Client: A phenylalanine ends this sequence from Mesocestoides corti cytochrome-b5 reductase, within a site made of helices, strands and loops.

The target is: MVCGGTGLTPMYQLLKHILKSSSDKTKISLVFANQTESDILMRDELEQLRDQNQSQFRIWYTVANPPQNWNYSVGYVDQKMLEEHCYPAGENTVNLLCGPPMMIQNACVPSLTALGHKRESILIF

The starting nanobody is: QVQLQESGGGLVQAGGSLRLSCAASGTIRSIKFRGWYRQAPGKEREFVAAIIRRTRIYYADSVKGRFTISRDNAKNTVYLQMNSLKPEDTAVYYCAVVASVSGSDYNIAYWGQGTQVTVSS

In silico complex, binder last:
Amino acid sequence: MVCGGTGLTPMYQLLKHILKSSSDKTKISLVFANQTESDILMRDELEQLRDQNQSQFRIWYTVANPPQNWNYSVGYVDQKMLEEHCYPAGENTVNLLCGPPMMIQNACVPSLTALGHKRESILIF
Amino acid sequence: QVQLQESGGGLVQAGGSLRLSCAASGTIRSIKFRGWYRQAPGKEREFVAAIIRRTRIYYADSVKGRFTISRDNAKNTVYLQMNSLKPEDTAVYYCAVVASVSGSDYNIAYWGQGTQVTVSS
Repeated sequence: MVCGGTGLTPMYQLLKHILKSSSDKTKISLVFANQTESDILMRDELEQLRDQNQSQFRIWYTVANPPQNWNYSVGYVDQKMLEEHCYPAGENTVNLLCGPPMMIQNACVPSLTALGHKRESILIF
Repeated sequence: QVQLQESGGGLVQAGGSLRLSCAASGTIRSIKFRGWYRQAPGKEREFVAAIIRRTRIYYADSVKGRFTISRDNAKNTVYLQMNSLKPEDTAVYYCAVVASVSGSDYNIAYWGQGTQVTVSS
């Protein structure tokens, strides 16, 4: 999953229900882009889900304007960030994208394509 | 160019049933996600049910056992059967479909305009 800003809301609900299903072993990696640390929507809820589901769910943040002592990425989503934090291309990998059109069209889709992801595996919300 | 036409909403008494339909029209090649969301006044839009890819079905806890999502691939239509309705189910229900169209390889989300469901006590 790659989300920007308020694009998290529809993805959060789906994410929560996938993780609650004991029969669903789907692993989820979220890359969440925002302007600042304070703009990260539902951060406490997201991190609680991560802590309760460490085998299935991980989170990476990127912000344009980081605070002091920031331990995640800075700037726009790019290919290196997606290579490190998204799952590899494969028939069992699906990419859910939700956020600003510029992020999706100019960063996410080109980067995922360069990493070998097929267009049919890319779902743009 | 995909258009979603929702129908089946209305006023119903608590304990009653409604069946929502969402017909997708246009130059559709494939549908990878079919879902229902709802939004009550003053609340955020919330997930209700979804069919992901071919067979993965998910329900929100608040509707599990009462609502059933289904589809008719020949008609490109997704349904939501709502039984044992409660006043808490009152909301505008939105259909969401992620689909590819002729001339494009990408799967893009389309949202319906919403249908009002009102459950009186």

Consultant: Every structure here is modelled, and every effect on binding comes from computation rather than experiment. Numbering runs sequentially along each chain, not by an antibody scheme.

Client: Does V98K, in the nanobody's CDR3, cost us any binding?

Consultant: Yes, predicted binding falls below that of the start, our reference until something beats it. Neither has a reliable pose, so contacts can't explain why.

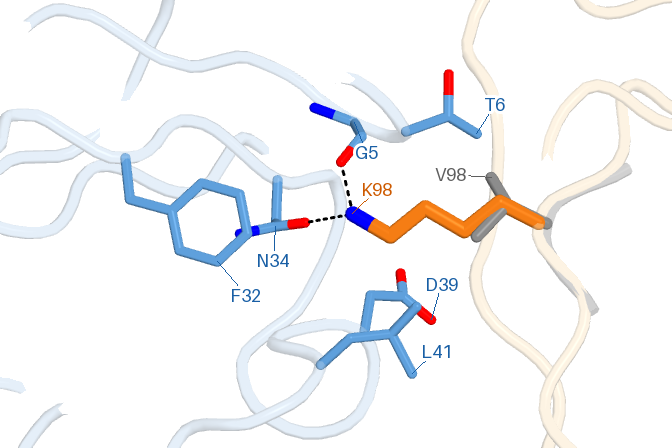
V98K near target T6 and F32, with the old side chain gray, the new orange and target residues blue. Dashes in these pictures mark polar contacts in a single prediction; the text counts only contacts that most of the models share.

Client: Which direction does binding move with V98Y+Y106R, both in CDR3?

Consultant: Downward, in the prediction. The pose remains too uncertain to assign contacts.

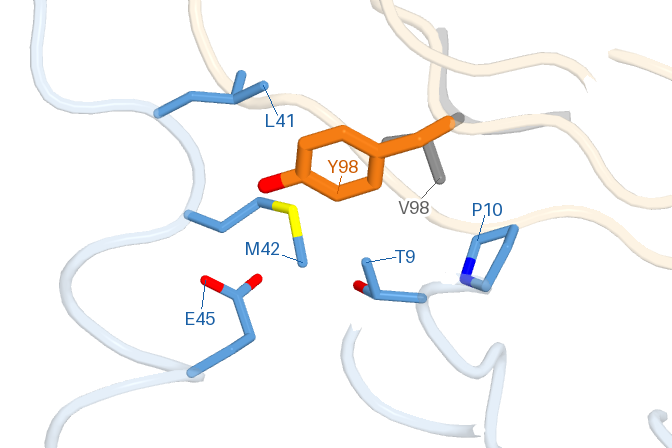
V98Y near target P10, L41 and M42.

Client: What happens with F33L+D105L+A109F, spanning CDR1 and CDR3?

Consultant: Predicted binding improves, making this candidate the reference. A credible pose appears: L33 rests against target L14, F109 covers target G7, P10 and M11, and L105 grazes the surface. Hydrophobic packing probably helps, though no substitution can be credited alone.

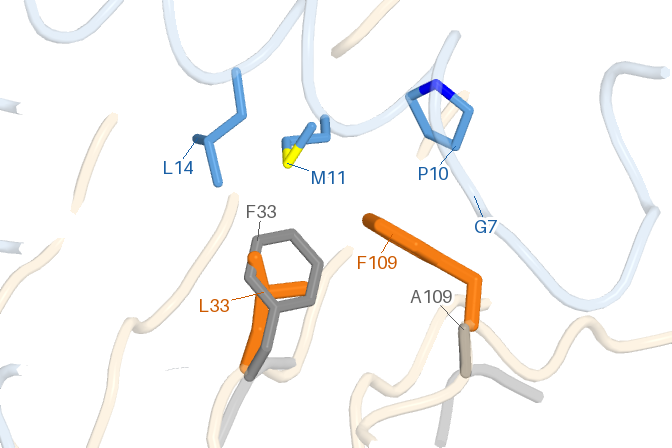
F33L+A109F with target G7, P10, M11 and L14.

Client: Does I52P+R56F+Y106Q cost us anything?

Consultant: In CDR2, I52 touches target L14 and I18, and R56 hydrogen-bonds to target T26 and N92. Y106 meets target G99, P101, I124 and F125. Yes, the predicted loss is large, and no dependable pose survives, perhaps because several anchors change together.

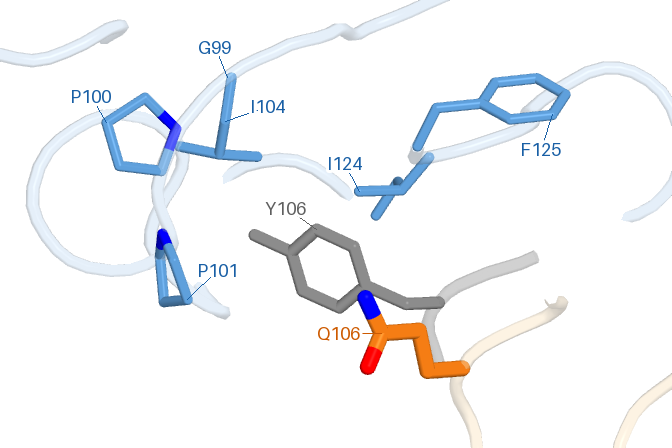
Y106Q with target P101, I124 and F125.

Client: Which way does binding move with R56Y+F109W, replacing that same arginine and the ring over target P10?

Consultant: Downward, as modelled. Y56 bonds to target N92 but not T26. W109 adds a bond to target G7's backbone and touches target F125, which binder N107 leaves. The lost contacts may outweigh the gains.

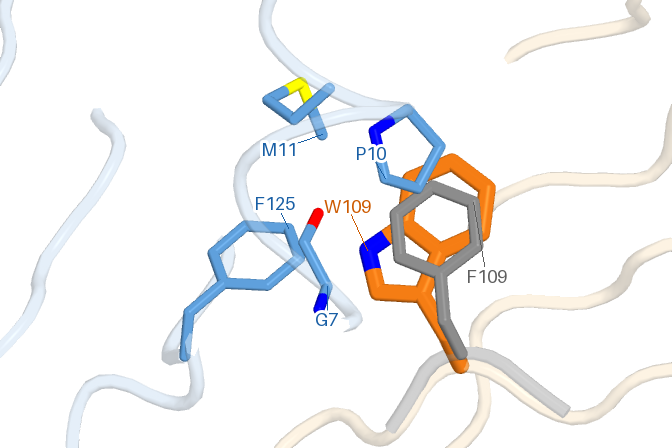
F109W with target G7, P10, M11 and F125.

Client: What happens with R53L, where the CDR2 arginine only brushes target V94 and E120?

Consultant: Computed binding improves, and this becomes the reference. Leucine brushes the same residues, so local contacts don't explain it. CDR3 shifts, with V98 gaining target L123 and Y106 trading target P101 and F125 for Q105.

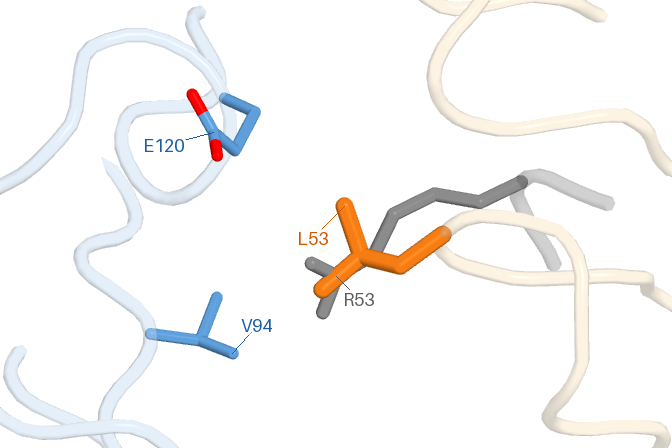
R53L with target V94 and E120.

Client: Is there a cost to Y59S+Y106R+N107S?

Consultant: CDR2's Y59 skims target H17, Y106 lies against target Q105, V109 and I124, and N107 bonds to the target backbone at R119, I122 and I124. Yes, a large predicted one. S59 gains a backbone bond to target H17, but R106 makes only glancing contacts and S107 keeps just the I124 bond, suggesting a loosened CDR3.

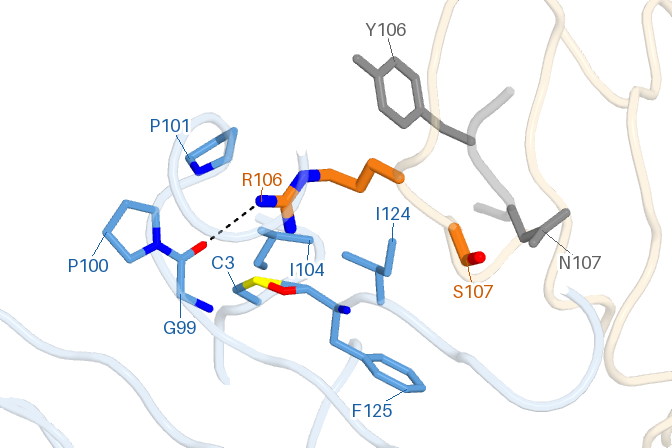
Y106R+N107S with target P101, I124 and F125.

Client: Where does binding go with L53I+R56G, changing the lightly engaged leucine and the arginine holding target T26 and N92?

Consultant: Sharply downward, by prediction. I53 grazes target E120 and G56 holds nothing steadily. The missing hydrogen bonds probably matter, despite a new salt bridge from binder R54 to target E120.

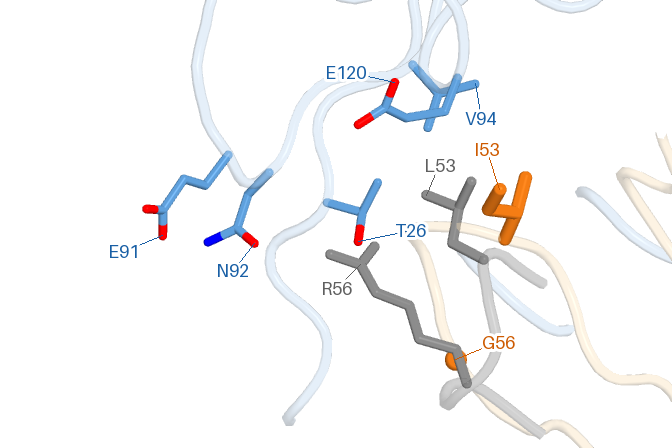
L53I+R56G with target T26, N92 and E120.

Client: What if we choose L53H+V98F, replacing that leucine and the valine against target L123 and F125?

Consultant: Modelled binding weakens. H53 settles against target E120 and F98 adds target M11, but framework F47 loses its backbone bond to target Q13. The extra bulk may displace other contacts.

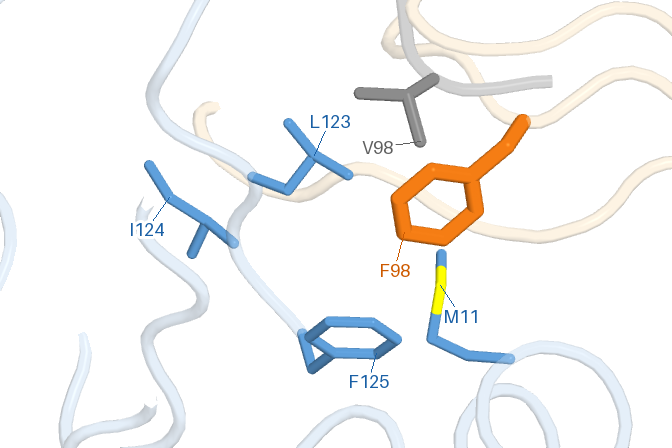
V98F with target M11, L123 and F125.

Client: Does K32S+Y106L cost us anything?

Consultant: CDR1's K32 leans on target E120, while Y106 supplements its packing with a bond to target Q105's backbone. No, predicted binding rises greatly, giving a new reference. S32 bonds to target E120's backbone, and L106 retains the packing against target Q105, V109 and I124. Smaller side chains may seat better, but their contributions aren't separated.

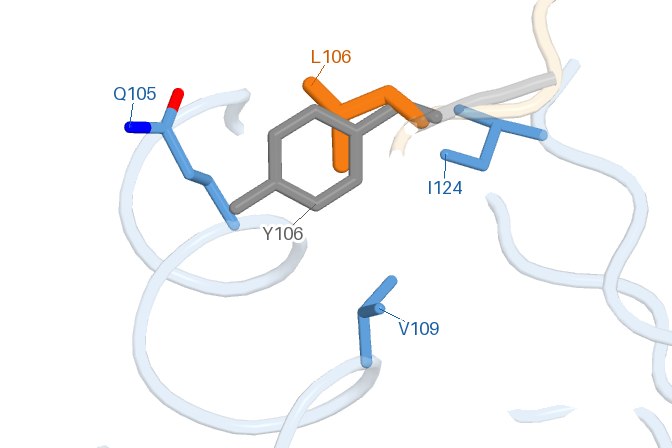
Y106L with target Q105, V109 and I124.

Client: Which direction does I52V+F109W take us?

Consultant: I52 spans target L14 and I18; F109 touches target P10 and F125 and pairs backbones with target I124. Predicted binding goes steeply down. V52 misses I18, and W109 touches more residues but loses the pairing. Valine may be too short, tryptophan too bulky, or both.

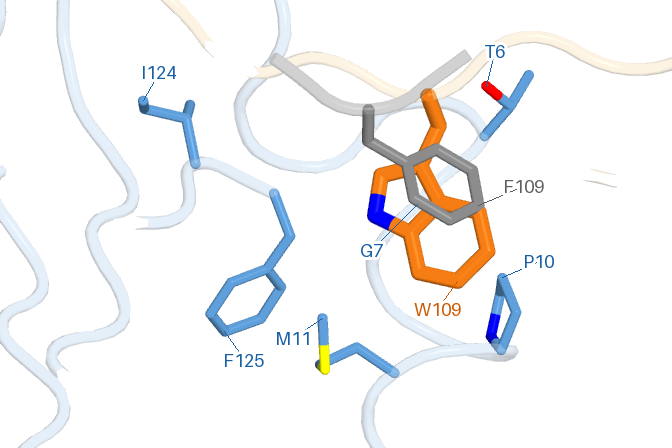
F109W with target P10, M11, I124 and F125.

Client: What happens with N107A alone, given asparagine's bonds to the target backbone?

Consultant: Binding is predicted to get much weaker. Alanine keeps the backbone pairing with target I124 but has no amide to bond with target R119 and I122. Those bonds likely pin CDR3 to the strand.

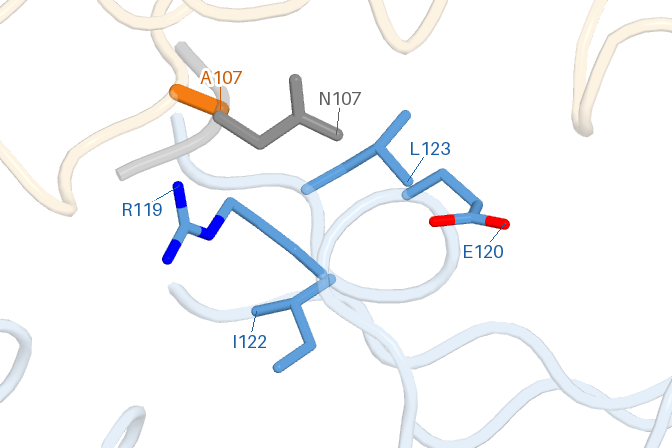
N107A with target R119 and I122.

Client: Does S102E cost anything, at a CDR3 serine with no lasting target contact?

Consultant: No, computed binding roughly holds, and the reference stays. Glutamate finds no partner either, presumably facing solvent.

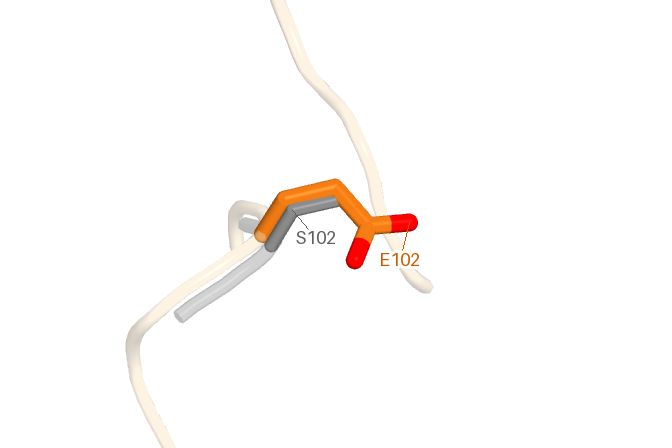
S102E, with no target residue near enough to draw.

Client: Which way with L106Y+F109A, changing the leucine against target V109 and the ring against target P10 and F125?

Consultant: Far downward, in the model. Y106 meets the same residues as leucine, while A109 merely skims target I124. Losing the ring plausibly hurts, though tyrosine may share responsibility.

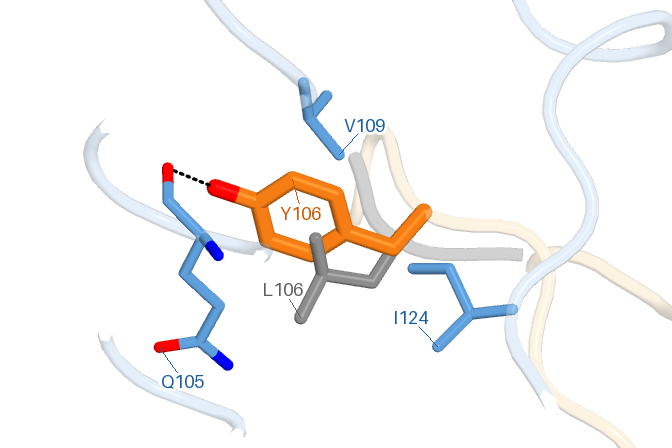
L106Y with target Q105, V109 and I124.

Client: What becomes of binding with R29S+S102R+I108T?

Consultant: CDR1's R29 lies against target R119 despite their like charges, S102 is free, and CDR3's I108 rests on target I124. Predicted binding weakens greatly. Neither S29 nor R102 engages, and T108 hardly reaches I124. Lost packing seems to outweigh any relief from repulsion.

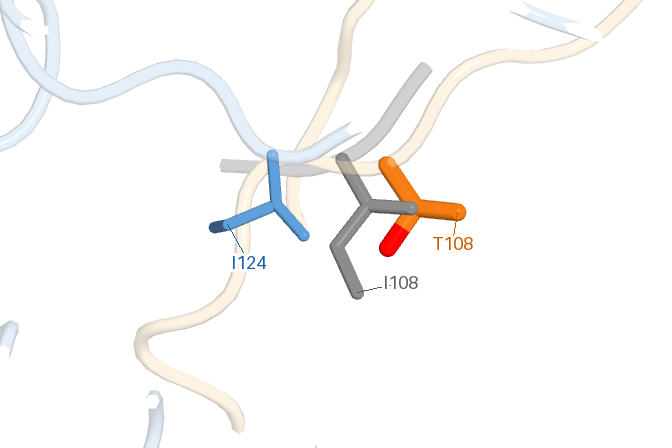
I108T with target I124.

Client: Do we lose anything with Y58L+L106K?

Consultant: CDR2's Y58 touches target I18 and hydrogen-bonds to target D24; L106 covers target V109 and I124. Yes, a great deal of predicted binding, and the pose becomes unreliable. Leucine lacks tyrosine's hydroxyl, and lysine's charge probably suits that greasy patch poorly.

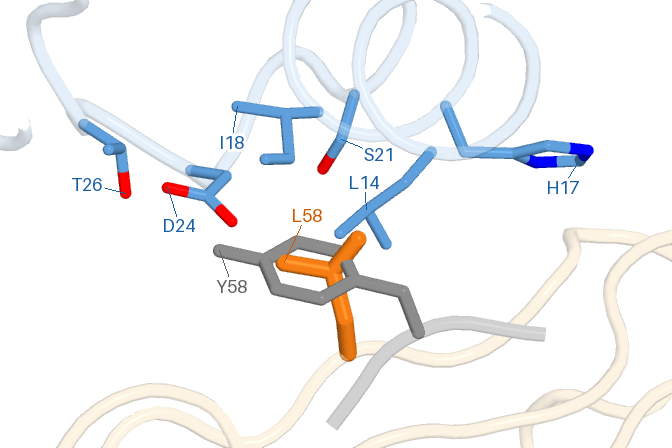
Y58L with target H17, I18 and D24.

Client: Which direction for L33F+R56A+F109Y?

Consultant: L33 contacts target L14 and L123, R56 bonds to target T26, E91 and N92, and F109 sits against target P10 and F125. Expected binding drops steeply, with no trustworthy pose. Crowding or lost hydrogen bonds could be responsible.

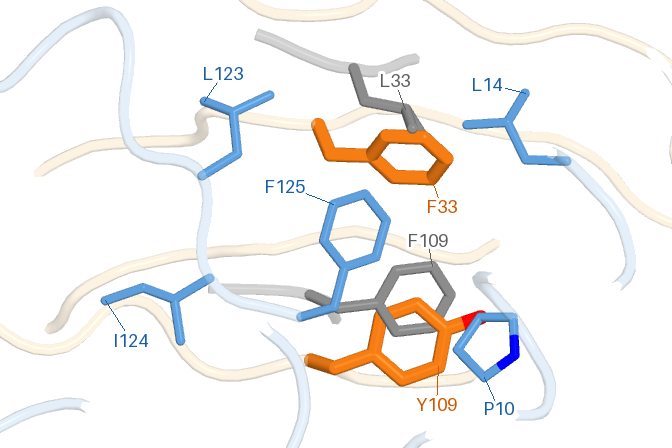
L33F+F109Y with target P10, L14, L123 and F125.

Client: What happens if we go with L105E+L106T+I108L?

Consultant: L105 grazes target R119, while L106 and I108 share target I124. Predicted binding weakens. E105 forms a salt bridge with target R119 and the other two keep their partners, but R56 loses its bond to target E91. The contacts offer only a partial explanation.

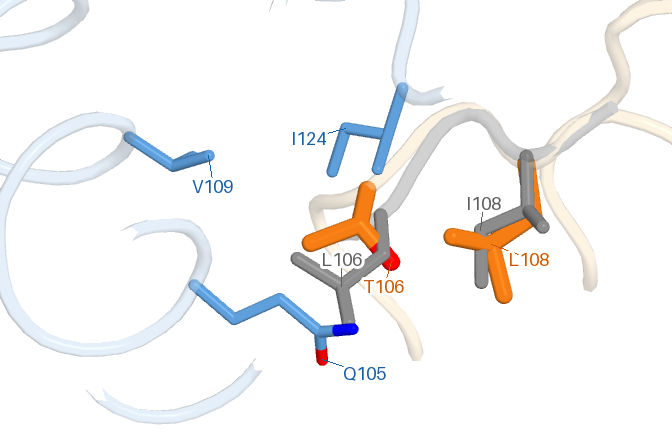
L106T+I108L with target Q105, V109 and I124.

Client: Which candidate comes out best overall?

Consultant: The one carrying K32S+F33L+R53L+D105L+Y106L+A109F, predicted to bind far better than the start, with a confidently modelled interface.

Its sequence is: QVQLQESGGGLVQAGGSLRLSCAASGTIRSISLRGWYRQAPGKEREFVAAIILRTRIYYADSVKGRFTISRDNAKNTVYLQMNSLKPEDTAVYYCAVVASVSGSLLNIFYWGQGTQVTVSS

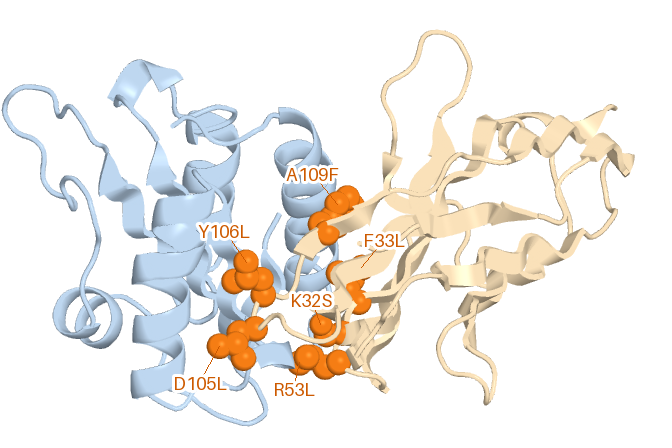
The final complex, target pale blue and binder pale orange, with side chains that differ from the start as orange spheres.

Client: So what does this target want from a binder?

Consultant: The predictions favor a CDR3 paired along the target's terminal strand, with the clearest single-residue evidence for N107 and its amide. Around it they favor fitted hydrophobic side chains: V98 on target L123 and F125, L106 and I108 on target I124, and F109 on target P10 and F125.

They also favor aliphatic L33 and I52 against target L14, a small S32 and leucine over arginine at 53 near target E120, and the hydrogen bonds of R56 and Y58. Most of these preferences rest on combined substitutions. The unvaried framework contributes too, with Y37 and W111 on target P10, F47 on target L14 and H17, and D61 forming a salt bridge with target K20.

The predictions disfavor candidates that remove N107's amide, replace R56, put positive charge at 106, or enlarge V98 or F109. An added contact is no promise of better predicted binding when existing packing or hydrogen bonds are given up for it.